An arginine stands at the end of an exposed strand in Pcc1, an archaeal protein annotated as a transcription factor, placing a positive charge beside a largely hydrophobic patch. This is the target site for an 88-residue minibinder. All structures here are computed, as is the direction of every change in binding, and none has been checked by experiment.

Target sequence: MTAHEAVLVLRGESIERLSTLKASISVDDPESFSIKMDHEAVEMHIIVQSNNMRTLRNTMDDILACIAAVETTLEQIE

Starting binder: EEEYEVEIVPEGEAEVEEEEEISEEEKEAVEEVKEEAKKLGIGLKKIKAKKASNPANFKFFLSLILRAIKLLAKNKSKTIYTFRFKVI

Modelled complex:
């Protein structure tokens, strides 16, 4: 089966910040993607696979929107 | 099989490494993304396009980059984003 794959890797943040992002992203639609934390590299890998390009696009757009919302909230408590 | 990759950093110059043949239309689109990143002070590294045979997929990839650039500029984040996109 042909699959399209998009991987978003976030790094340059703390493990704590990445864990907060992971928790927030996972609340809405955890079945659409996989998240892997690499504690040694201090990276978060978000993996989206779909056989439908439109679905892949929409999922990536939703993830980026969620990240933007969470980072805006975190900036307020800085 | 198409493969795309880019690293988006919060500060830096827009630098593009083109490893595969891409059309003139695609080169112009990349320049537009580079100009937007430069305007916002966001760095683009390692833009890679392999077997870019479908312009729609390349444009989708570029749209994700633009969204991330605007997010980084808005939030003052030090987050580095790496997008990898593979179409089979």
């Amino acid at each position: 089966m042909t699959a399209h794959e998009a991987v978003l890797v976030l790094r340059g943040e703390s493990i704590e910040r990445l864990s907060t992002l992971k928790a927030s992203i996972s609340v809405d639609d955890p079945e659409s993607f996989s998240i892997k934390m690499d504690h040694e590299a201090v990276e978060m890998h978000i993996i989206v696979q779909s056989n439908n390009m439109r679905t892949l696009r929409n999922t990536m757009d939703d993830i980026l929107a969620c990240i933007a919302a969470v980072e805006t909230t975190l900036e307020q408590i800085e | 099989e198409e493969e795309y990759e880019v690293e988006i950093v919060p500060e830096g110059e827009a630098e593009v490494e083109e490893e595969e043949e891409i059309s003139e239309e695609e080169k112009e689109a990349v320049e537009e993304v580079k100009e937007e990143a430069k305007k916002l002070g966001i760095g683009l590294k390692k833009i890679k396009a392999k077997k870019a045979s479908n312009p729609a997929n390349f444009k989708f990839f570029l749209s994700l980059i633009l969204r991330a650039i605007k997010l980084l500029a808005k939030n003052k984040s030090k987050t580095i984003y790496t997008f990898r996109f593979k179409v089979i």

The binder's third strand pairs with that exposed strand, its residues 80, 82, 84 and 86 making backbone hydrogen bonds to target Arg11, Val9, Val7 and Glu5. Between them, binder Tyr81, Phe83 and Phe85 reach into the hydrophobic patch, while the binder's second helix lies along the target helix running from Met53 toward Glu75. Each step mutates the baseline, meaning the best binder so far.

Step 1, Asn57Val with Arg67Lys, is predicted to be neutral, so the baseline stays. Both lie on the second helix. Lysine keeps the salt bridge to target Asp61 but gives up arginine's packing there and on target Leu64, suggesting that charge matters more than shape. Residue 57 only grazes target Met53 either way.

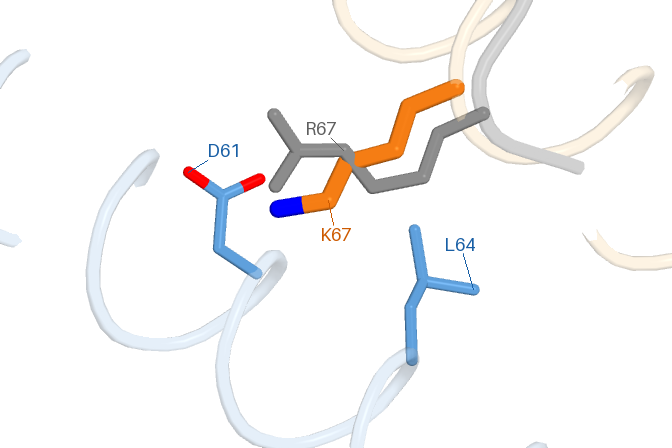
Arg67Lys beside target Asp61 and Leu64, with the old side chain gray, the new one orange and target residues blue. Only one of the repeated predictions is pictured each time, with dashes for its possible hydrogen bonds; the text follows the consensus of the predictions, so the two can differ.

Step 2 puts Tyr81Glu and Phe83Tyr into the pairing strand and is predicted to diminish binding. Glutamate abandons the ring's contacts with target Leu8 and Leu10, while Tyr83 keeps target Leu8 but loses Met60 and Leu64. Both add polarity where the surface probably prefers hydrocarbon.

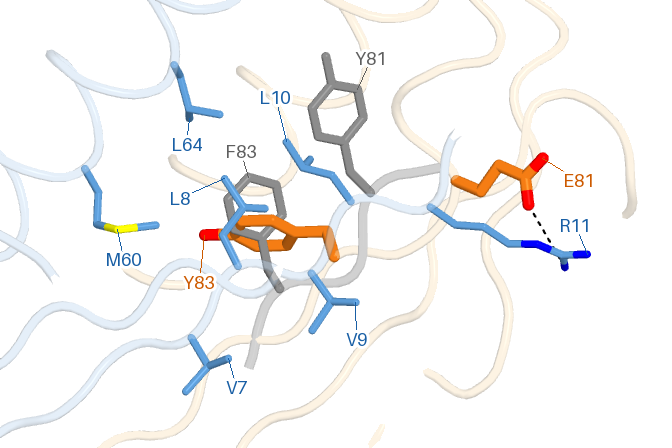
Tyr81Glu and Phe83Tyr with target Leu8, Leu10, Met60 and Leu64.

In step 3, Phe60Glu and Thr79Asn are predicted to be tolerated, without displacing the baseline. On the helix, Glu60 still lies against target Met53 and swaps packing on Arg57 for a salt bridge. In the loop before the strand, Asn79 loses the hydrogen bonds to target Glu13 but keeps one to Glu71. A gain may be offsetting a loss.

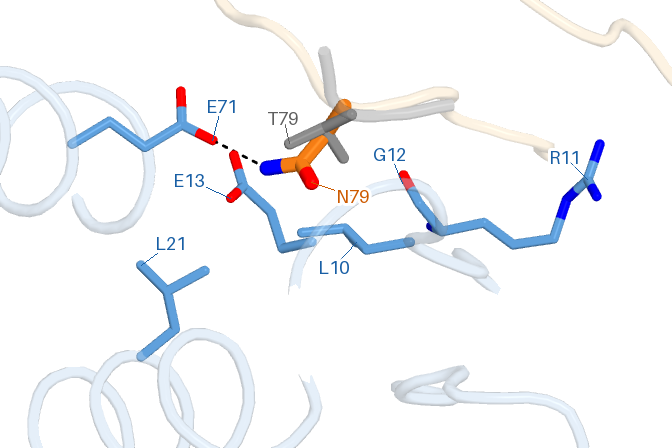
Thr79Asn among target Leu10, Glu13 and Glu71.

Ser77Tyr and Val87Ile, step 4, are predicted to be deleterious. The loop serine's hydrogen bond to target Glu13 gives way to ring packing on Glu71, and at the strand's far end isoleucine loses valine's close fit against target His4. Either loss could be responsible.

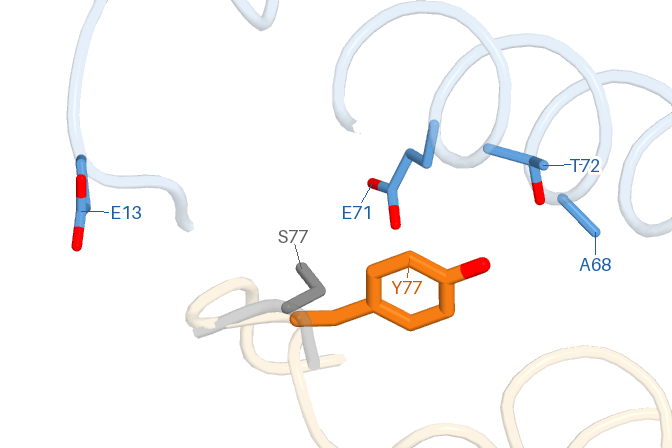
Ser77Tyr near target Glu13 and Glu71.

Step 5 combines Leu64Arg, Ile80Glu, Phe85Ala and Lys86Asn, and is predicted to be severely damaging. Binder Arg64 trades packing on target Met60 for a salt bridge to Asp61, but sits close to the like charge of target Arg57. Ala85 cannot fill the ring's place against target Ala6, Met53 and Leu56. Residues 80 and 86 keep their backbone bonds, so lost hydrophobic packing is a likely cause.

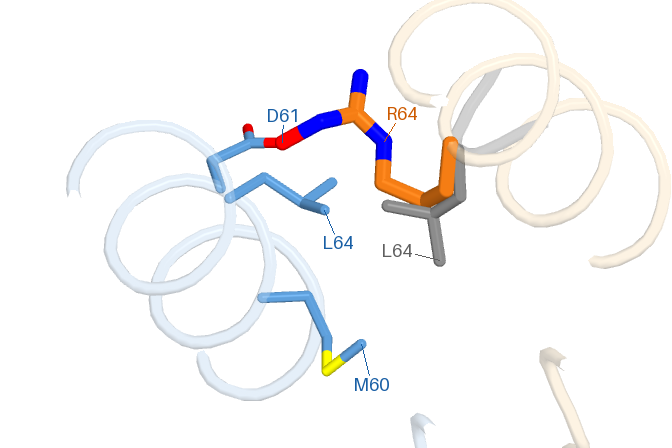
Leu64Arg facing target Met60, Asp61 and Leu64.

For step 6, the strand takes Tyr81Leu, Thr82Ile, Phe83Tyr and Phe85Leu, which are predicted to diminish binding. Residues 81 and 83 keep their partners, so tyrosine can fit at 83. Leu85, however, reaches target Ala6 without Met53 or Leu56, and Ile82 exchanges a hydrogen bond to target Arg11 for packing on Val9. Hydrophobic character alone seems insufficient.

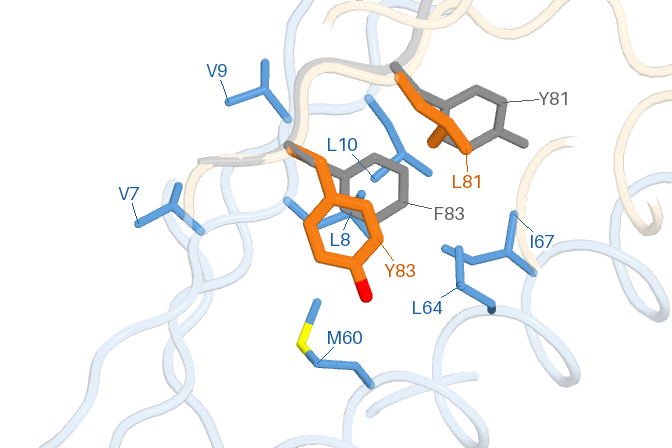
Tyr81Leu and Phe83Tyr against target Leu8, Leu10, Met60 and Leu64.

Step 7, Ser77Gln with Arg84Pro, is predicted to be strongly deleterious. Gln77 loses the hydrogen bond to target Glu13. Pro84 touches target Val7 and retains a backbone bond to it, but proline has no amide hydrogen to donate and constrains the backbone, which probably suits a paired strand poorly.

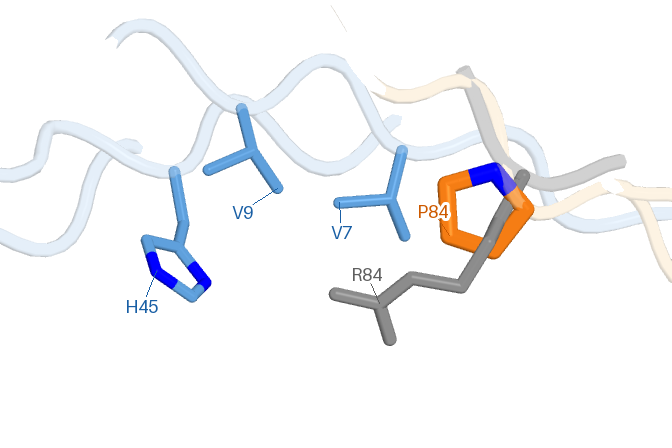
Arg84Pro with target Val7, Val9 and His45.

Arg84Lys and Ile88Gln make up step 8 and are predicted to boost binding, so both enter the baseline. Lys84 keeps the same backbone bond to target Val7. The terminal isoleucine only brushes the target, whereas Gln88 rests on target Ala3 and makes a backbone hydrogen bond to His4. Securing this end is the likelier explanation, although the helix also resettles, bringing binder Phe60 onto target Met60.

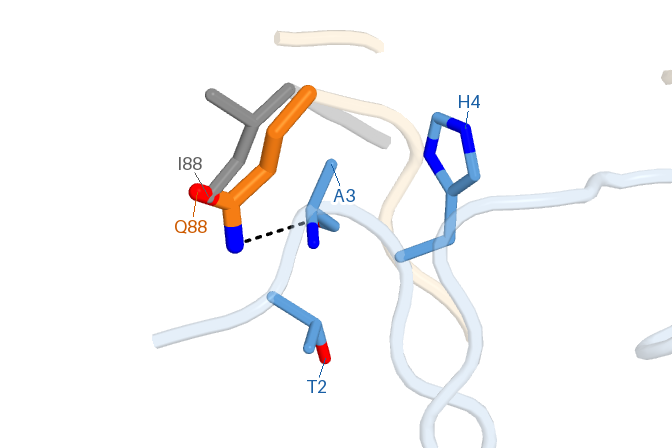
Ile88Gln beside target Thr2, Ala3 and His4.

In step 9, Glu7Asn and Asn57Val are predicted to be deleterious. Val57 now packs against target Met53, but the binder's first strand loses its salt bridge from Glu7 to target Arg11. Since Val57 is tolerated in step 1, suspicion falls on the lost charge.

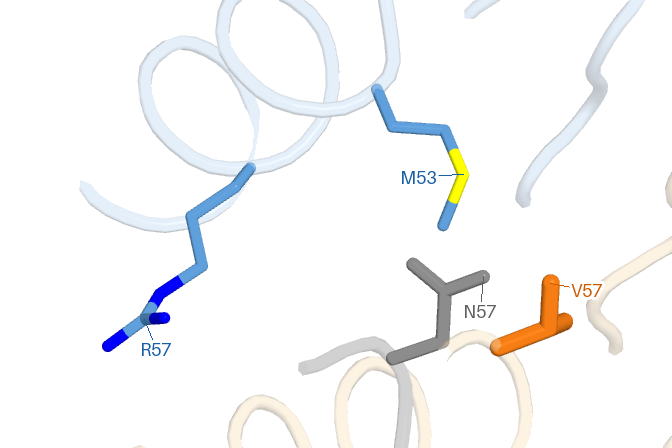
Asn57Val near target Met53 and Arg57.

Step 10 brings Arg67Glu, Asn75Gly, Lys78Met and Lys86Arg, and is predicted to diminish binding. Met78 finds target Arg17, Leu21 and Glu71, and Arg86 forms a salt bridge with target Glu5. These gains may be outweighed by the charge reversal at 67, which removes the salt bridge and hydrogen bond to target Asp61.

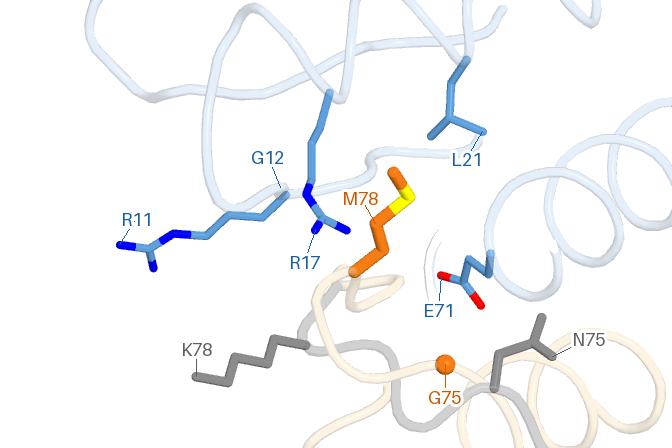
Lys78Met and Asn75Gly near target Arg17, Leu21 and Glu71, with the old binder laid onto the new pose.

Pro10Ala, Ala29Ile, Ile69Lys and Lys86Ser, step 11, are predicted to be highly damaging. The first three have no stable target contact before or after, and Ser86 keeps the backbone bond to target Glu5. The contacts do not explain so large an effect; the binder's own fold may be disturbed.

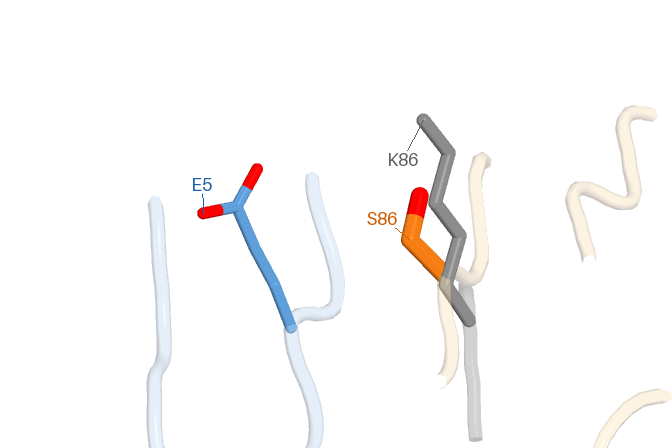
Lys86Ser opposite target Glu5.

Step 12 combines Val6Ala, Leu64Met, Ile80Asp and Lys84Ser, and is predicted to be advantageous, so all four carry forward. Flexible Met64 spans target Met60 and Leu64, where the baseline's leucine reaches only the latter. Asp80 adds a salt bridge to target Arg11 while preserving the backbone bond and packing. Ala6 stays off the interface and Ser84 still pairs with target Val7. No single mutation can be credited.

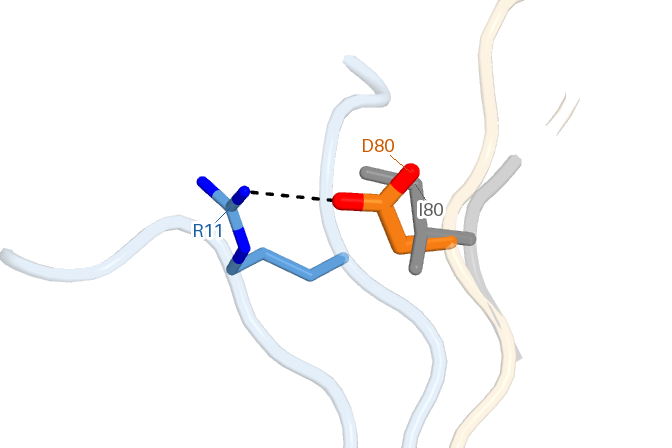
Ile80Asp beside target Arg11.

In step 13, Lys74Ser with Asp80Thr is predicted to be neutral and is not kept. Residue 74 loses only glancing contact with target Thr72 and Glu75. Thr80 retains the backbone bond and packing at target Arg11 without the salt bridge, which suggests that this bridge is dispensable.

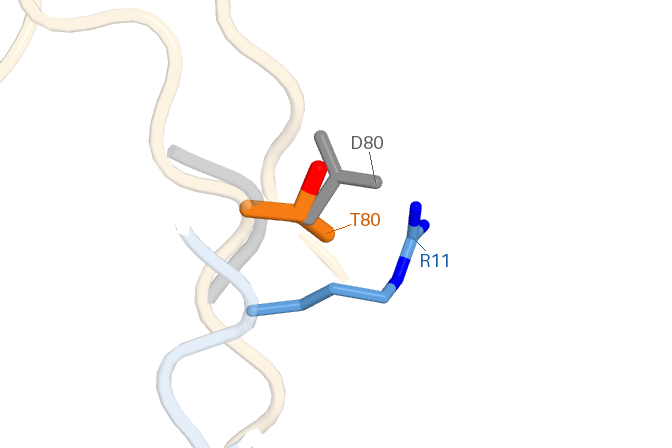
Asp80Thr beside target Arg11.

Step 14 introduces Phe60Asp, Thr82Trp, Ser84Phe and Lys86Tyr, and is predicted to diminish binding sharply. The strand slips by two residues: binder 82, 84 and 86 now pair with target Arg11, Val9 and Val7, and Asp80 loses its backbone partner. Asp60 gains salt bridges to target Arg54 and Arg57 but leaves Leu56 and Met60. The three bulky aromatics may disfavor the original register.

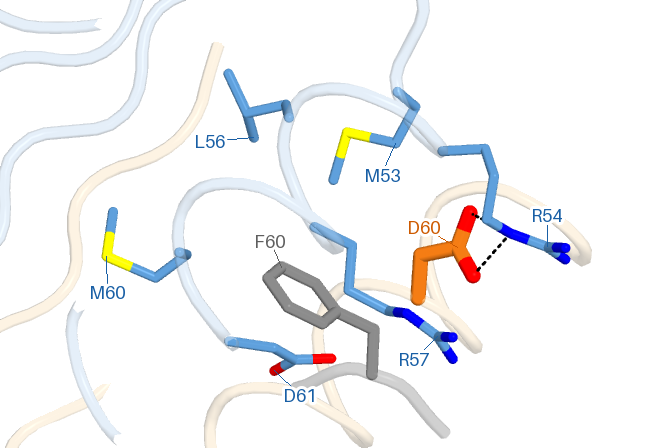
Phe60Asp among target Arg54, Leu56, Arg57 and Met60.

Ser77Trp, Asp80Tyr, Phe85Ile and Lys86His, step 15, are predicted to be strongly deleterious. Trp77 loses the hydrogen bond to target Glu13, Tyr80 cannot form the salt bridge to target Arg11, and Ile85 gives up the ring's packing on target Ala6 and Met53. Given step 13, the losses at 77 and 85 look more serious than the missing bridge.

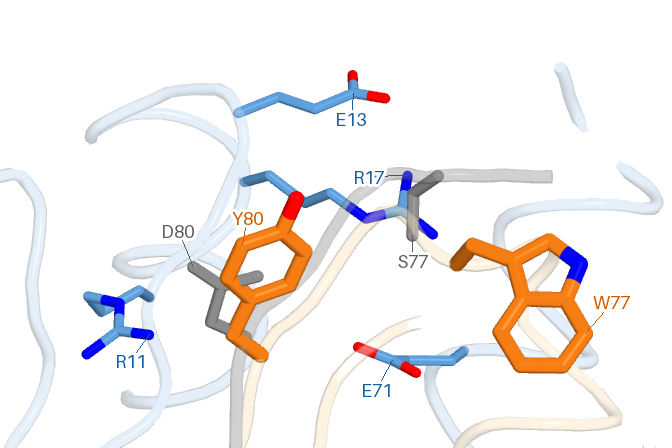
Asp80Tyr and Ser77Trp with target Arg11, Glu13, Arg17 and Glu71.

Step 16, Glu1Gly with Thr79Asn, is predicted to be damaging. Binder residue 1 is off the interface. Asn79 turns to target Gly12 and Glu71, leaving Leu10 and Glu13. Threonine, offering both a methyl and a hydroxyl, probably suits this mixed site better, a cost that Phe60Glu may mask in step 3.

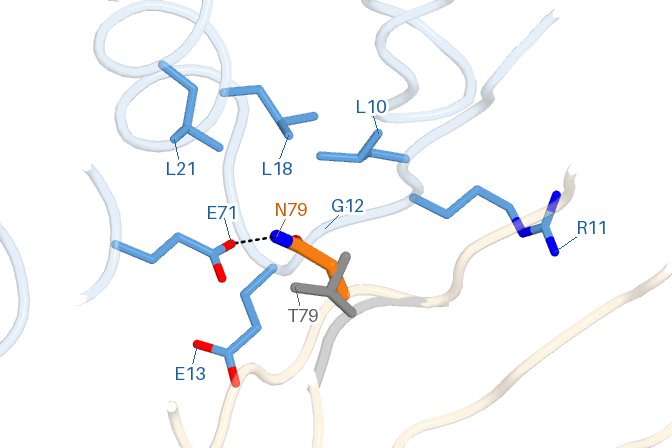
Thr79Asn with target Leu10, Gly12, Glu13 and Glu71.

In step 17, Lys78Ser and Gln88Ile are predicted to diminish binding greatly. Ser78 gains a hydrogen bond to target Glu13, but Ile88 merely leans on target Ala3, losing glutamine's hydrogen bonds and packing at Thr2 and His4. This mirrors step 8 and strengthens the case for glutamine at the terminus.

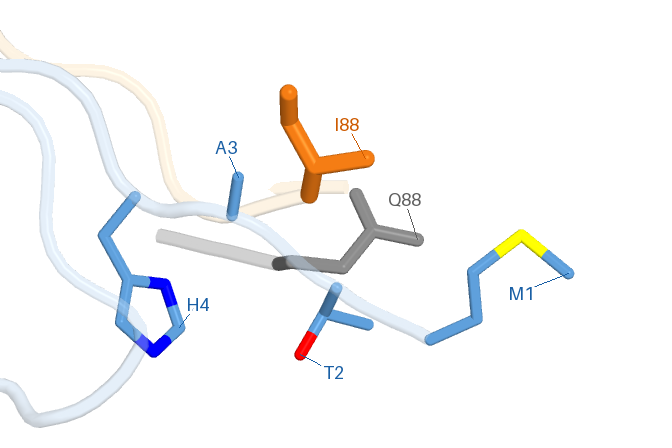
Gln88Ile beside target Thr2, Ala3 and His4.

Step 18 pairs Leu71Val with Thr79Asn and is predicted to be severely deleterious. The shorter binder Val71 touches target Ala68 but no longer Glu71, and Asn79 again loses target Glu13. Binder Phe60 also leaves target Met60, and binder Met64 leaves target Leu64, so poorer seating of the helix may compound the loop change.

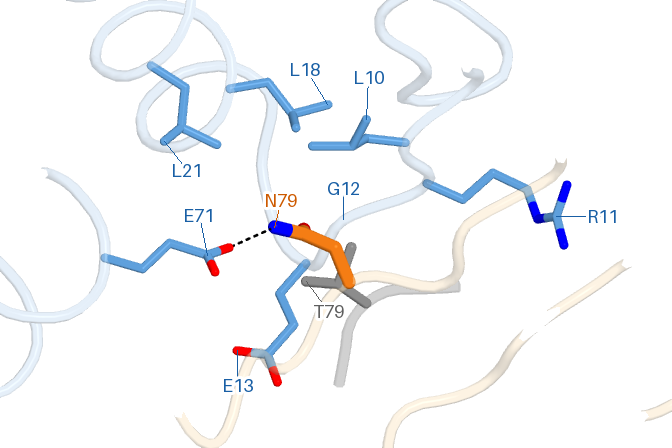
Thr79Asn near target Leu10, Glu13 and Glu71.

The best design is therefore that of step 12, which is predicted to bind far better than the start and has a confidently modelled interface. Its net mutations are Val6Ala, Leu64Met, Ile80Asp, Arg84Ser and Ile88Gln.

Final binder: EEEYEAEIVPEGEAEVEEEEEISEEEKEAVEEVKEEAKKLGIGLKKIKAKKASNPANFKFFLSMILRAIKLLAKNKSKTDYTFSFKVQ

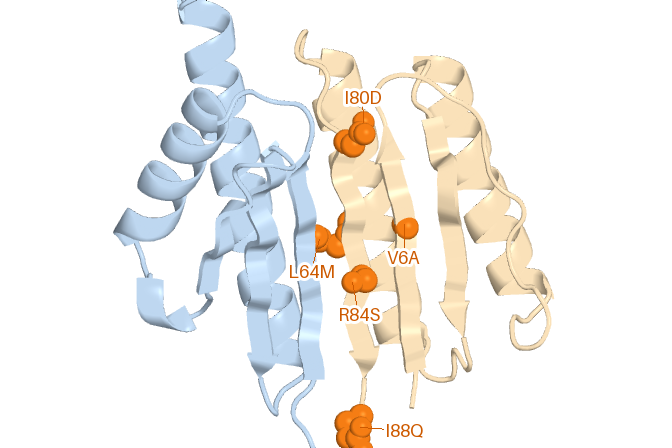
The whole final complex, with the target pale blue, the binder pale orange and side chains that differ from the start as orange spheres.

For this target, the predictions favor a strand paired in register from target Glu5 to Arg11, with Tyr81, Phe83 and especially Phe85 of the binder covering the hydrophobic patch. They favor polar anchors at both ends: binder Ser77 and Thr79 at target Glu13, and binder Gln88 at target Thr2 and His4. Facing target Arg11, binder position 80 accepts aspartate or threonine, and binder Glu7 seems worth keeping. On the helix, they favor binder Phe60 and Met64 over target Met60, a positive side chain at 67 for target Asp61, and leucine at 71, although glutamate can be tolerated at 60.

Because the mutations come in groups, each preference is an inference. The designs predicted to bind less well argue against shrinking binder Phe85, charging position 81, enlarging Ser77, reversing the charge at 67, or putting proline or a row of bulky aromatics at the strand's pairing positions. Extra salt bridges do not appear to make up for losing the strand's register or its hydrophobic packing.